Interviewer: The target is the conjugal transfer protein TraF from the Asgard group, and the binder is a nanobody.
Target sequence: MLEWISQDIFPNFIRMNENVIAYFYSPQCGACKFQTPVLEQITSIFGNKIHIGQIDVMTNNRLAMEYGITATPTLMFFKKGKKVRFKFKGNRVDRLLGAQDFNRLRGVVNFLINMKII
Starting nanobody, numbered straight along the chain: EVQLVESGGGLVQPGGSLRLSCAASGVTLSIVAMGWFRQAPGKGREFVATHIIGSGGDRTNYADSVKGRFTISRDNAGNSVYLQMNSLRAEDTAVYYCLFLLSDSRRGGMVHLYWGQGTQVTVSS

The two are predicted to dock like this:
């Protein structure tokens, strides 16, 4: 189940959970209508191995600015409190822009869960 | 390219009024929301007012600190948003920024966020 996360709670959320997806969303976002059910399916499959925080960019504007959010949906990934960079379509990125299908997210979540902190 | 230009800021006495305007140019996507945000010295950017365009009718929302004093509105035919600020107080002093949310149907309905450069409002006797 997705958790609604405010900008004041967010630092503790990423620190206290081993594997985190930060889901930046907005209410009038058509792509978010497709993204949200896919993320709920991810939580159903991975259980407590992944925590997904849903963040409304309009009411959590300070946090959205801090992370340079320019579009919704945007997914960012954290392992043991640290922002994760990974290879996506030939580039090293720290976020996914736009709606992502289930198979792609499952692959990214498996990577996140299995990566080692160096 | 999308550009947002704020205007209407300035110096005003407590109890006074100002009307802020924000004009968007280069818009080729559908506008789905507009808003005003502000940043006072030494503080983070905070929500002031939003105007959300919806299929069941438009909705407006206000921060508690400005309810009854500020009114957000938009140009029906254009790409402009306004903030009418009445009964201004010293604590309203800030740089005011407009925000436009544009929906991109060719990218699955992804929403792009565009910010203006800001306009200064100073409330001082």

Designer: Every structure here is a computer model, and whether an edit helps or hurts binding is likewise a computed prediction that no measurement has confirmed.

Interviewer: The first step changes leucine 99 to tyrosine, in the nanobody's CDR3. What does the leucine do beforehand?

Designer: Very little: it has no steady contact with the target. With tyrosine, the design ranks better in the prediction, so Tyr99 is carried forward. The new side chain lies against the target's Met58, in a loop, and hydrogen-bonds to that residue's backbone. Tyrosine probably suits this spot because it pairs a broad aromatic ring with a polar group, where leucine offers only grease.

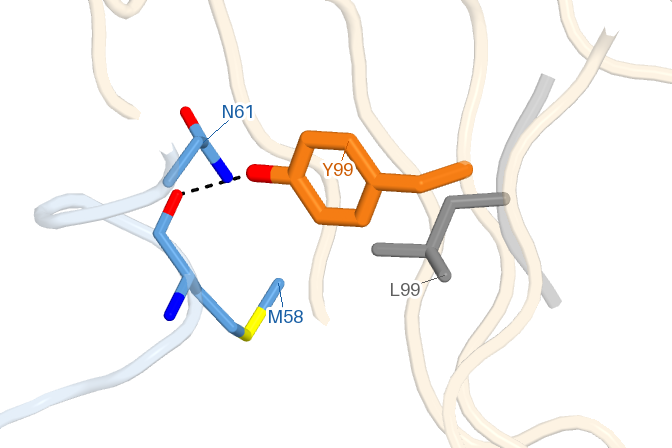
Leucine 99 to tyrosine, with the old side chain in gray, the new one in orange and the target's Met58 and Asn61 in blue. In every panel, a dashed line is a polar contact in that particular model; the discussion ignores those that don't recur across predictions.

Interviewer: Next, glycine 109 to proline, also in CDR3.

Designer: Gly109 works through its backbone, which hydrogen-bonds with the backbones of the target's Gly30 and Ala31 at the start of a helix. The proline version comes out behind in the prediction, and the working design keeps its glycine. Pro109 does rest against Gly30 and keeps the link to Ala31, but the one to Gly30 is gone, as is a neighboring link from the binder's Gly108 to Ala31. A likely reason is that proline is stiff and its backbone has less capacity for hydrogen bonding.

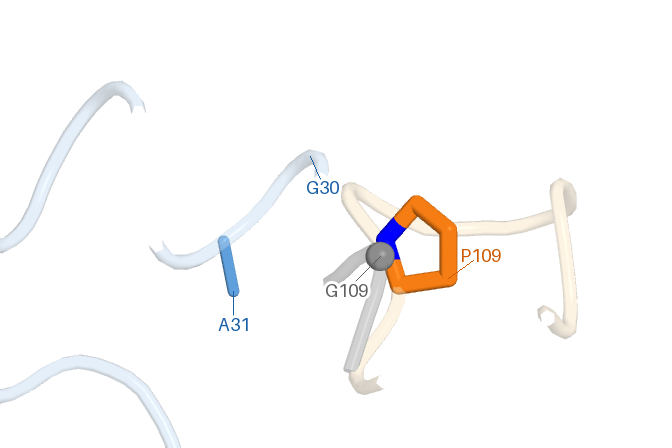
Glycine 109 to proline, beside the target's Gly30 and Ala31.

Interviewer: Then valine 111 to asparagine. What is the valine touching?

Designer: It sits in CDR3 against the target's Cys29, and its backbone pairs with that of Thr72. Asparagine is predicted to be beneficial, and it joins the working design. Both of those contacts stay. The new side chain adds hydrogen bonds to Ser26 and to the backbones of Pro27 and Gln28. Some contacts elsewhere fade, including one between the binder's Ile52 and Met58. My inference is that a polar side chain suits this stretch, with its exposed backbone, better than an oily one.

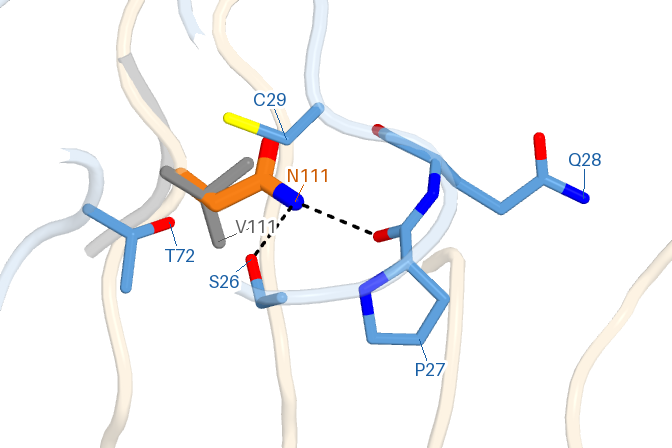
Valine 111 to asparagine, near the target's Ser26, Pro27, Gln28, Cys29 and Thr72.

Interviewer: The fourth step moves to CDR2: isoleucine 52 to glycine.

Designer: In the working design Ile52 lies against the target's Pro27, at the end of a strand. Replaced by glycine, it leaves a design that ranks worse, so the isoleucine stays. Gly52 has no steady contact with the target. The binder's Val32 picks up a backbone hydrogen bond to Gln28, but that doesn't appear to compensate. Glycine has no side chain to cover the proline, which probably explains the loss.

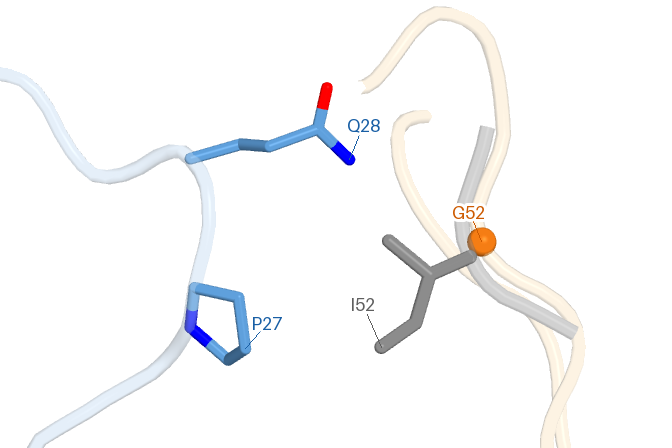
Isoleucine 52 to glycine, near the target's Pro27 and Gln28.

Interviewer: Back to position 111, now asparagine 111 to leucine.

Designer: The asparagine bonds to Ser26 and to the backbones of Pro27 and Gln28, touches Cys29, and pairs backbone to backbone with Thr72. Leucine is predicted to be strongly deleterious, and Asn111 remains. The model no longer places the nanobody on the target with any confidence, so there are no new contacts to interpret. One plausible cause is a larger, greasy side chain in a place that favors a polar one.

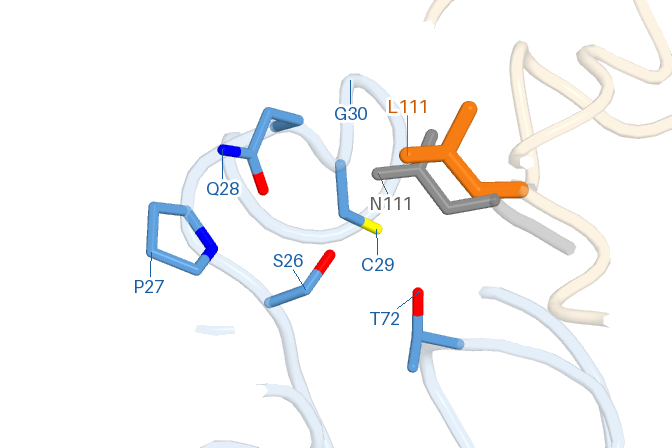
Asparagine 111 to leucine, with the target's Ser26, Pro27, Gln28, Cys29, Gly30 and Thr72.

Interviewer: What about its neighbor, histidine 112 to tyrosine?

Designer: His112 only grazes the target's Thr70 and Ala71, which lie in a loop. The edit is predicted to be neutral, and the working design is left with histidine. Tyr112 settles more firmly against Ala71, as a larger aromatic ring might, yet that extra contact brings no clear predicted gain.

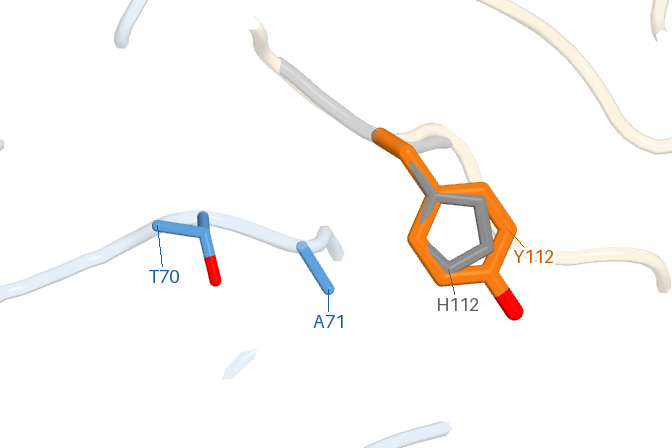
Histidine 112 to tyrosine, beside the target's Thr70 and Ala71.

Interviewer: The next step makes two edits at once: histidine 112 to tyrosine again, together with leucine 113 to isoleucine.

Designer: Leu113 touches Thr70 and pairs with its backbone, while His112 still only grazes Thr70 and Ala71. The pair comes out ahead in the prediction, and both edits are carried forward. Ile113 keeps the backbone pairing and now reaches Val57 and Ala71 as well as Thr70. Tyr112 lies on Ala71, and Tyr99 gains a hydrogen bond to Asn61. Since tyrosine 112 alone is neutral, isoleucine seems to matter, perhaps through a better fit of its branched shape. It is not tried without the tyrosine, though, so the two may depend on each other.

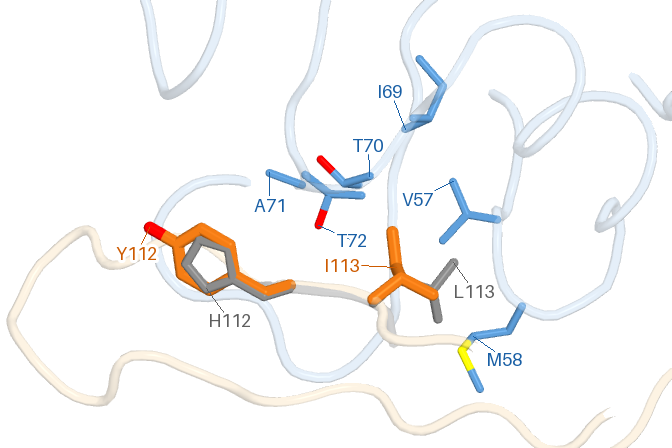
Histidine 112 to tyrosine with leucine 113 to isoleucine, near the target's Val57, Met58, Ile69, Thr70, Ala71 and Thr72.

Interviewer: Now isoleucine 53 to valine, in CDR2.

Designer: Ile53 contributes a backbone hydrogen bond to the target's Gln28; its side chain makes no listed contact. Valine ranks about level with it, so the isoleucine stays. The backbone bond is unchanged, which fits: trimming a side chain that isn't touching the target should cost little.

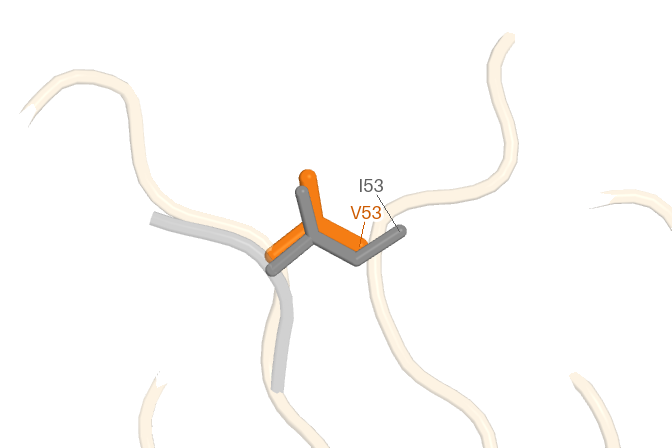
Isoleucine 53 to valine, where no target residue is close enough to be drawn.

Interviewer: And threonine 50 to valine, also in CDR2?

Designer: Thr50 lies against the target's Met58. The prediction finds no real difference between the two, and threonine is retained. Val50 makes the same contact. The side chains are similar in size, and Met58 is a greasy neighbor that apparently accepts either.

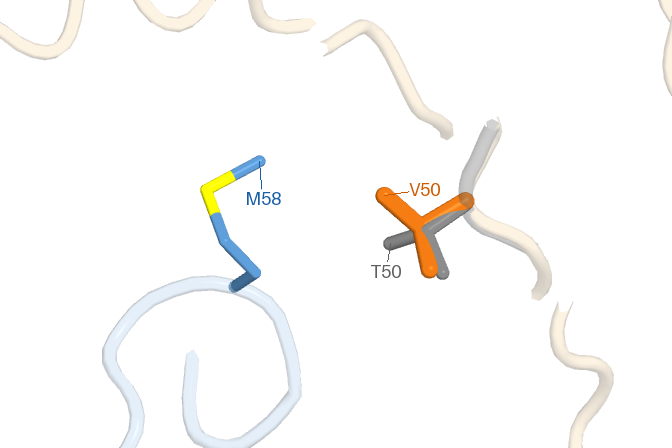
Threonine 50 to valine, beside the target's Met58.

Interviewer: Position 111 comes up again, with asparagine 111 to serine.

Designer: The asparagine still has its hydrogen bonds to Ser26, Pro27 and Gln28, its contact with Cys29 and its backbone pairing with Thr72. Serine is predicted to be neutral, and the working design doesn't change. Ser111 keeps Cys29 and Thr72 but loses the side-chain hydrogen bonds. So those bonds don't look essential in the prediction; being small and polar may be enough here.

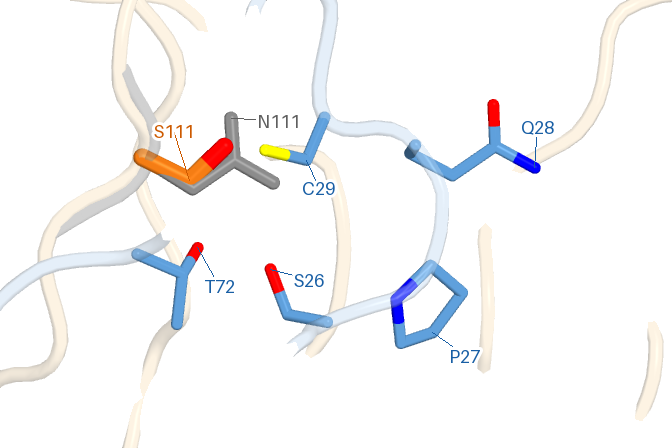
Asparagine 111 to serine, near the target's Ser26, Pro27, Gln28, Cys29 and Thr72.

Interviewer: Glycine 108 to leucine puts a much larger side chain into CDR3. What is nearby?

Designer: Gly108 brushes the target's Gly30, Ala31 and Phe34, all on one helix. The leucine version ranks about the same, and glycine stays. Leu108 does lie against Phe34, a sensible greasy pairing, but the prediction gives it no clear credit.

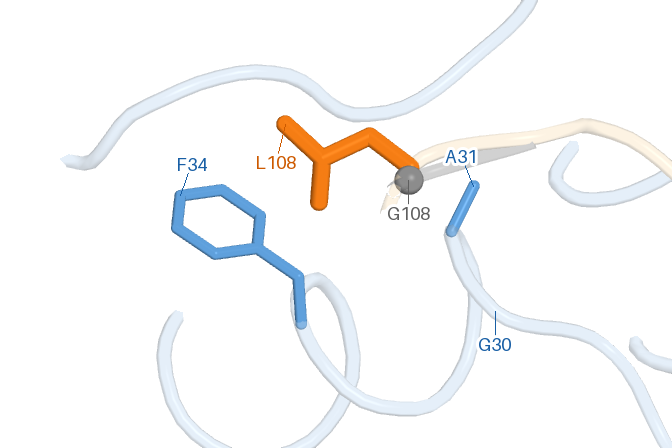
Glycine 108 to leucine, beside the target's Gly30, Ala31 and Phe34.

Interviewer: The next edit returns to position 99: tyrosine 99 to methionine.

Designer: Tyr99 lies against Met58 and Asn61 and hydrogen-bonds to Asn61 and to the backbone of Met58. With methionine the design falls far behind in the prediction, so the tyrosine stays. Met99 touches only Met58, and both hydrogen bonds vanish. Contacts from the binder's Phe37, Arg45 and Ile113 also thin out. Methionine is greasy and flexible but lacks tyrosine's polar group, which probably accounts for much of the drop.

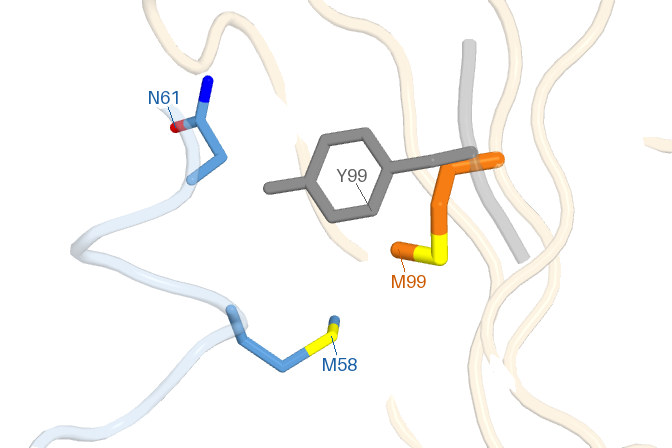
Tyrosine 99 to methionine, near the target's Met58 and Asn61.

Interviewer: Then arginine 107 to asparagine, near the tip of CDR3.

Designer: Arg107 lies along the target's Phe34. The edit is predicted to be neutral, and arginine remains. Asn107, a shorter side chain, has no steady contact with the target. Gly109 gains a backbone bond with Gly30 while Met110 loses Thr72. The Phe34 contact therefore seems dispensable.

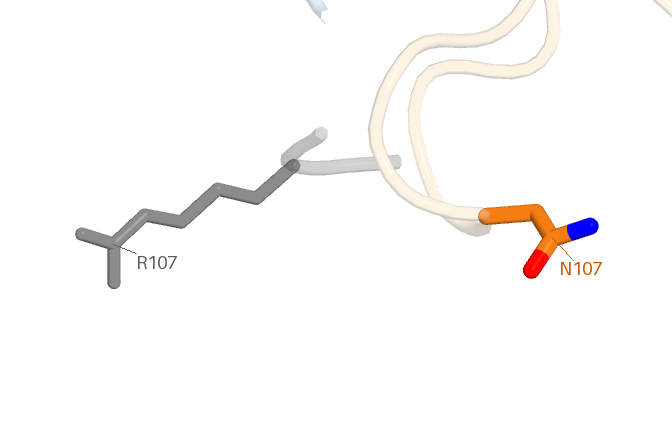
Arginine 107 to asparagine, with the old binder laid over the new pose and no target residue close enough to be drawn.

Interviewer: Next is leucine 101 to valine, again in CDR3.

Designer: Leu101 touches Ser26, Pro27 and Met58, bridging a strand and a loop of the target. Valine is predicted to be deleterious, and the working design keeps leucine. Val101 holds on to Met58 alone, and Tyr99 loses its contacts with Asn61. The likely reason is size: valine is shorter and covers less of the surface.

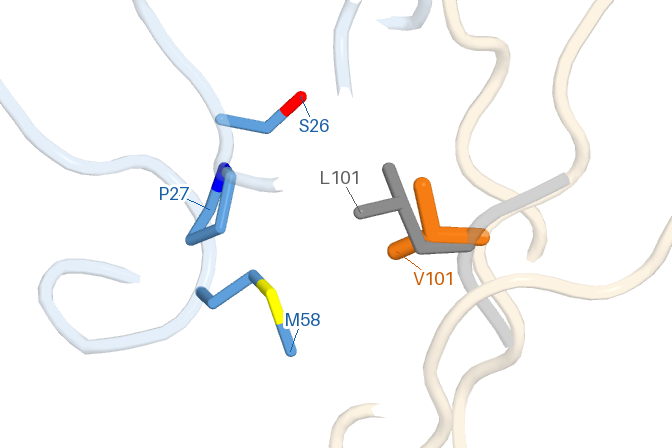
Leucine 101 to valine, near the target's Ser26, Pro27 and Met58.

Interviewer: Isoleucine is as large as leucine. What does leucine 101 to isoleucine do?

Designer: The starting contacts are the same: Ser26, Pro27 and Met58. This version also ranks worse, and Leu101 stays. Ile101 touches only Met58, and Tyr99 loses its hydrogen bond to Asn61, though Ile52 gains Met58. With the same number of carbons, total size can't be the explanation, so leucine's shape probably matters too.

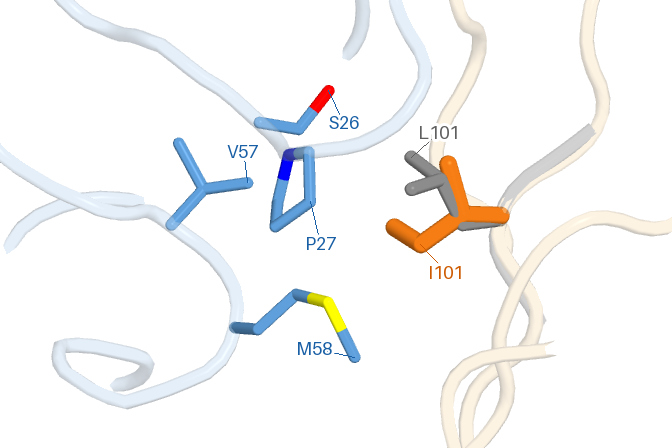
Leucine 101 to isoleucine, near the target's Ser26, Pro27, Val57 and Met58.

Interviewer: Another double step: asparagine 111 to leucine, with isoleucine 113 to leucine.

Designer: Asn111 has the contacts already described, and Ile113 covers Val57, Thr70 and Ala71 while pairing with Thr70's backbone. Together the edits come out far behind in the prediction, and neither is kept. The model again gives no reliable placement, so no new contacts can be read. Leucine 111 does just as badly alone, so this says little about position 113.

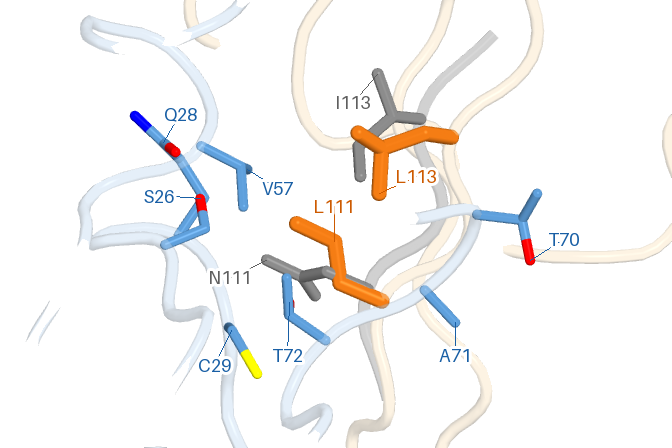
Asparagine 111 to leucine with isoleucine 113 to leucine, near the target's Ser26, Gln28, Cys29, Val57, Thr70, Ala71 and Thr72.

Interviewer: And arginine 106 to serine, with asparagine 111 to leucine?

Designer: Arg106 has no steady contact with the target; Asn111 has its usual set. This pair also ranks far worse, and the working design stands. Ser106 touches nothing either. Leu111 lies against Gln28 and Cys29 and keeps the Thr72 pairing, but the side-chain hydrogen bonds are lost, as are contacts from Phe47, Ile52 and Ile53. Leucine at 111 is the likelier culprit, given its result alone, though the pair can't prove it.

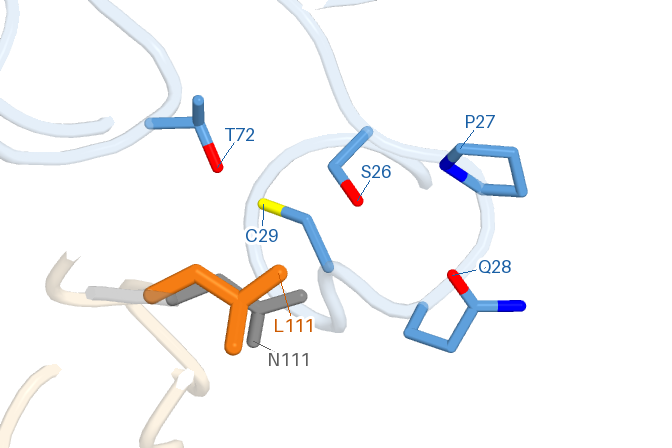
Asparagine 111 to leucine, from the step that also changes arginine 106 to serine, near the target's Ser26, Pro27, Gln28, Cys29 and Thr72.

Interviewer: Which design is the overall best, then?

Designer: The one set by the paired edit at 112 and 113. It carries Tyr99, Asn111, Tyr112 and Ile113, and it ranks far better than the start in the prediction.
Final sequence: EVQLVESGGGLVQPGGSLRLSCAASGVTLSIVAMGWFRQAPGKGREFVATHIIGSGGDRTNYADSVKGRFTISRDNAGNSVYLQMNSLRAEDTAVYYCYFLLSDSRRGGMNYIYWGQGTQVTVSS

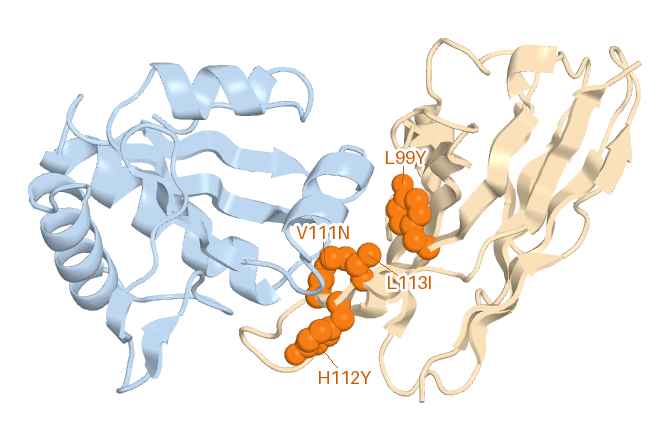
The whole final complex, with the target in pale blue, the nanobody in pale orange and the side chains that differ from the start as orange spheres.

Interviewer: So what does this target want from a binder?

Designer: The predictions favor a CDR3 that does most of the work. At 99, they favor tyrosine, an aromatic side chain with a polar group for Met58 and Asn61; leucine and methionine both fall short. At 101, they favor leucine across Ser26, Pro27 and Met58, and neither valine nor isoleucine replaces it. At 111, they favor a small polar residue beside Cys29: asparagine and serine rank alike, valine trails, and leucine is the thing to avoid.

At 113, isoleucine looks good against Val57, Thr70 and Ala71, but only alongside Tyr112, so that lesson is less certain. Position 109 is better as glycine than proline, leaving the backbone free to meet the target's helix. In CDR2, position 52 needs a greasy side chain over Pro27 rather than bare glycine.

Other places look tolerant. Valine does as well at 50 and 53, and changes at 107 and 108 make little difference, even when they add or remove contact with Phe34. More contact alone, then, is a poor guide; what the predictions reward is the right kind of side chain in the right place.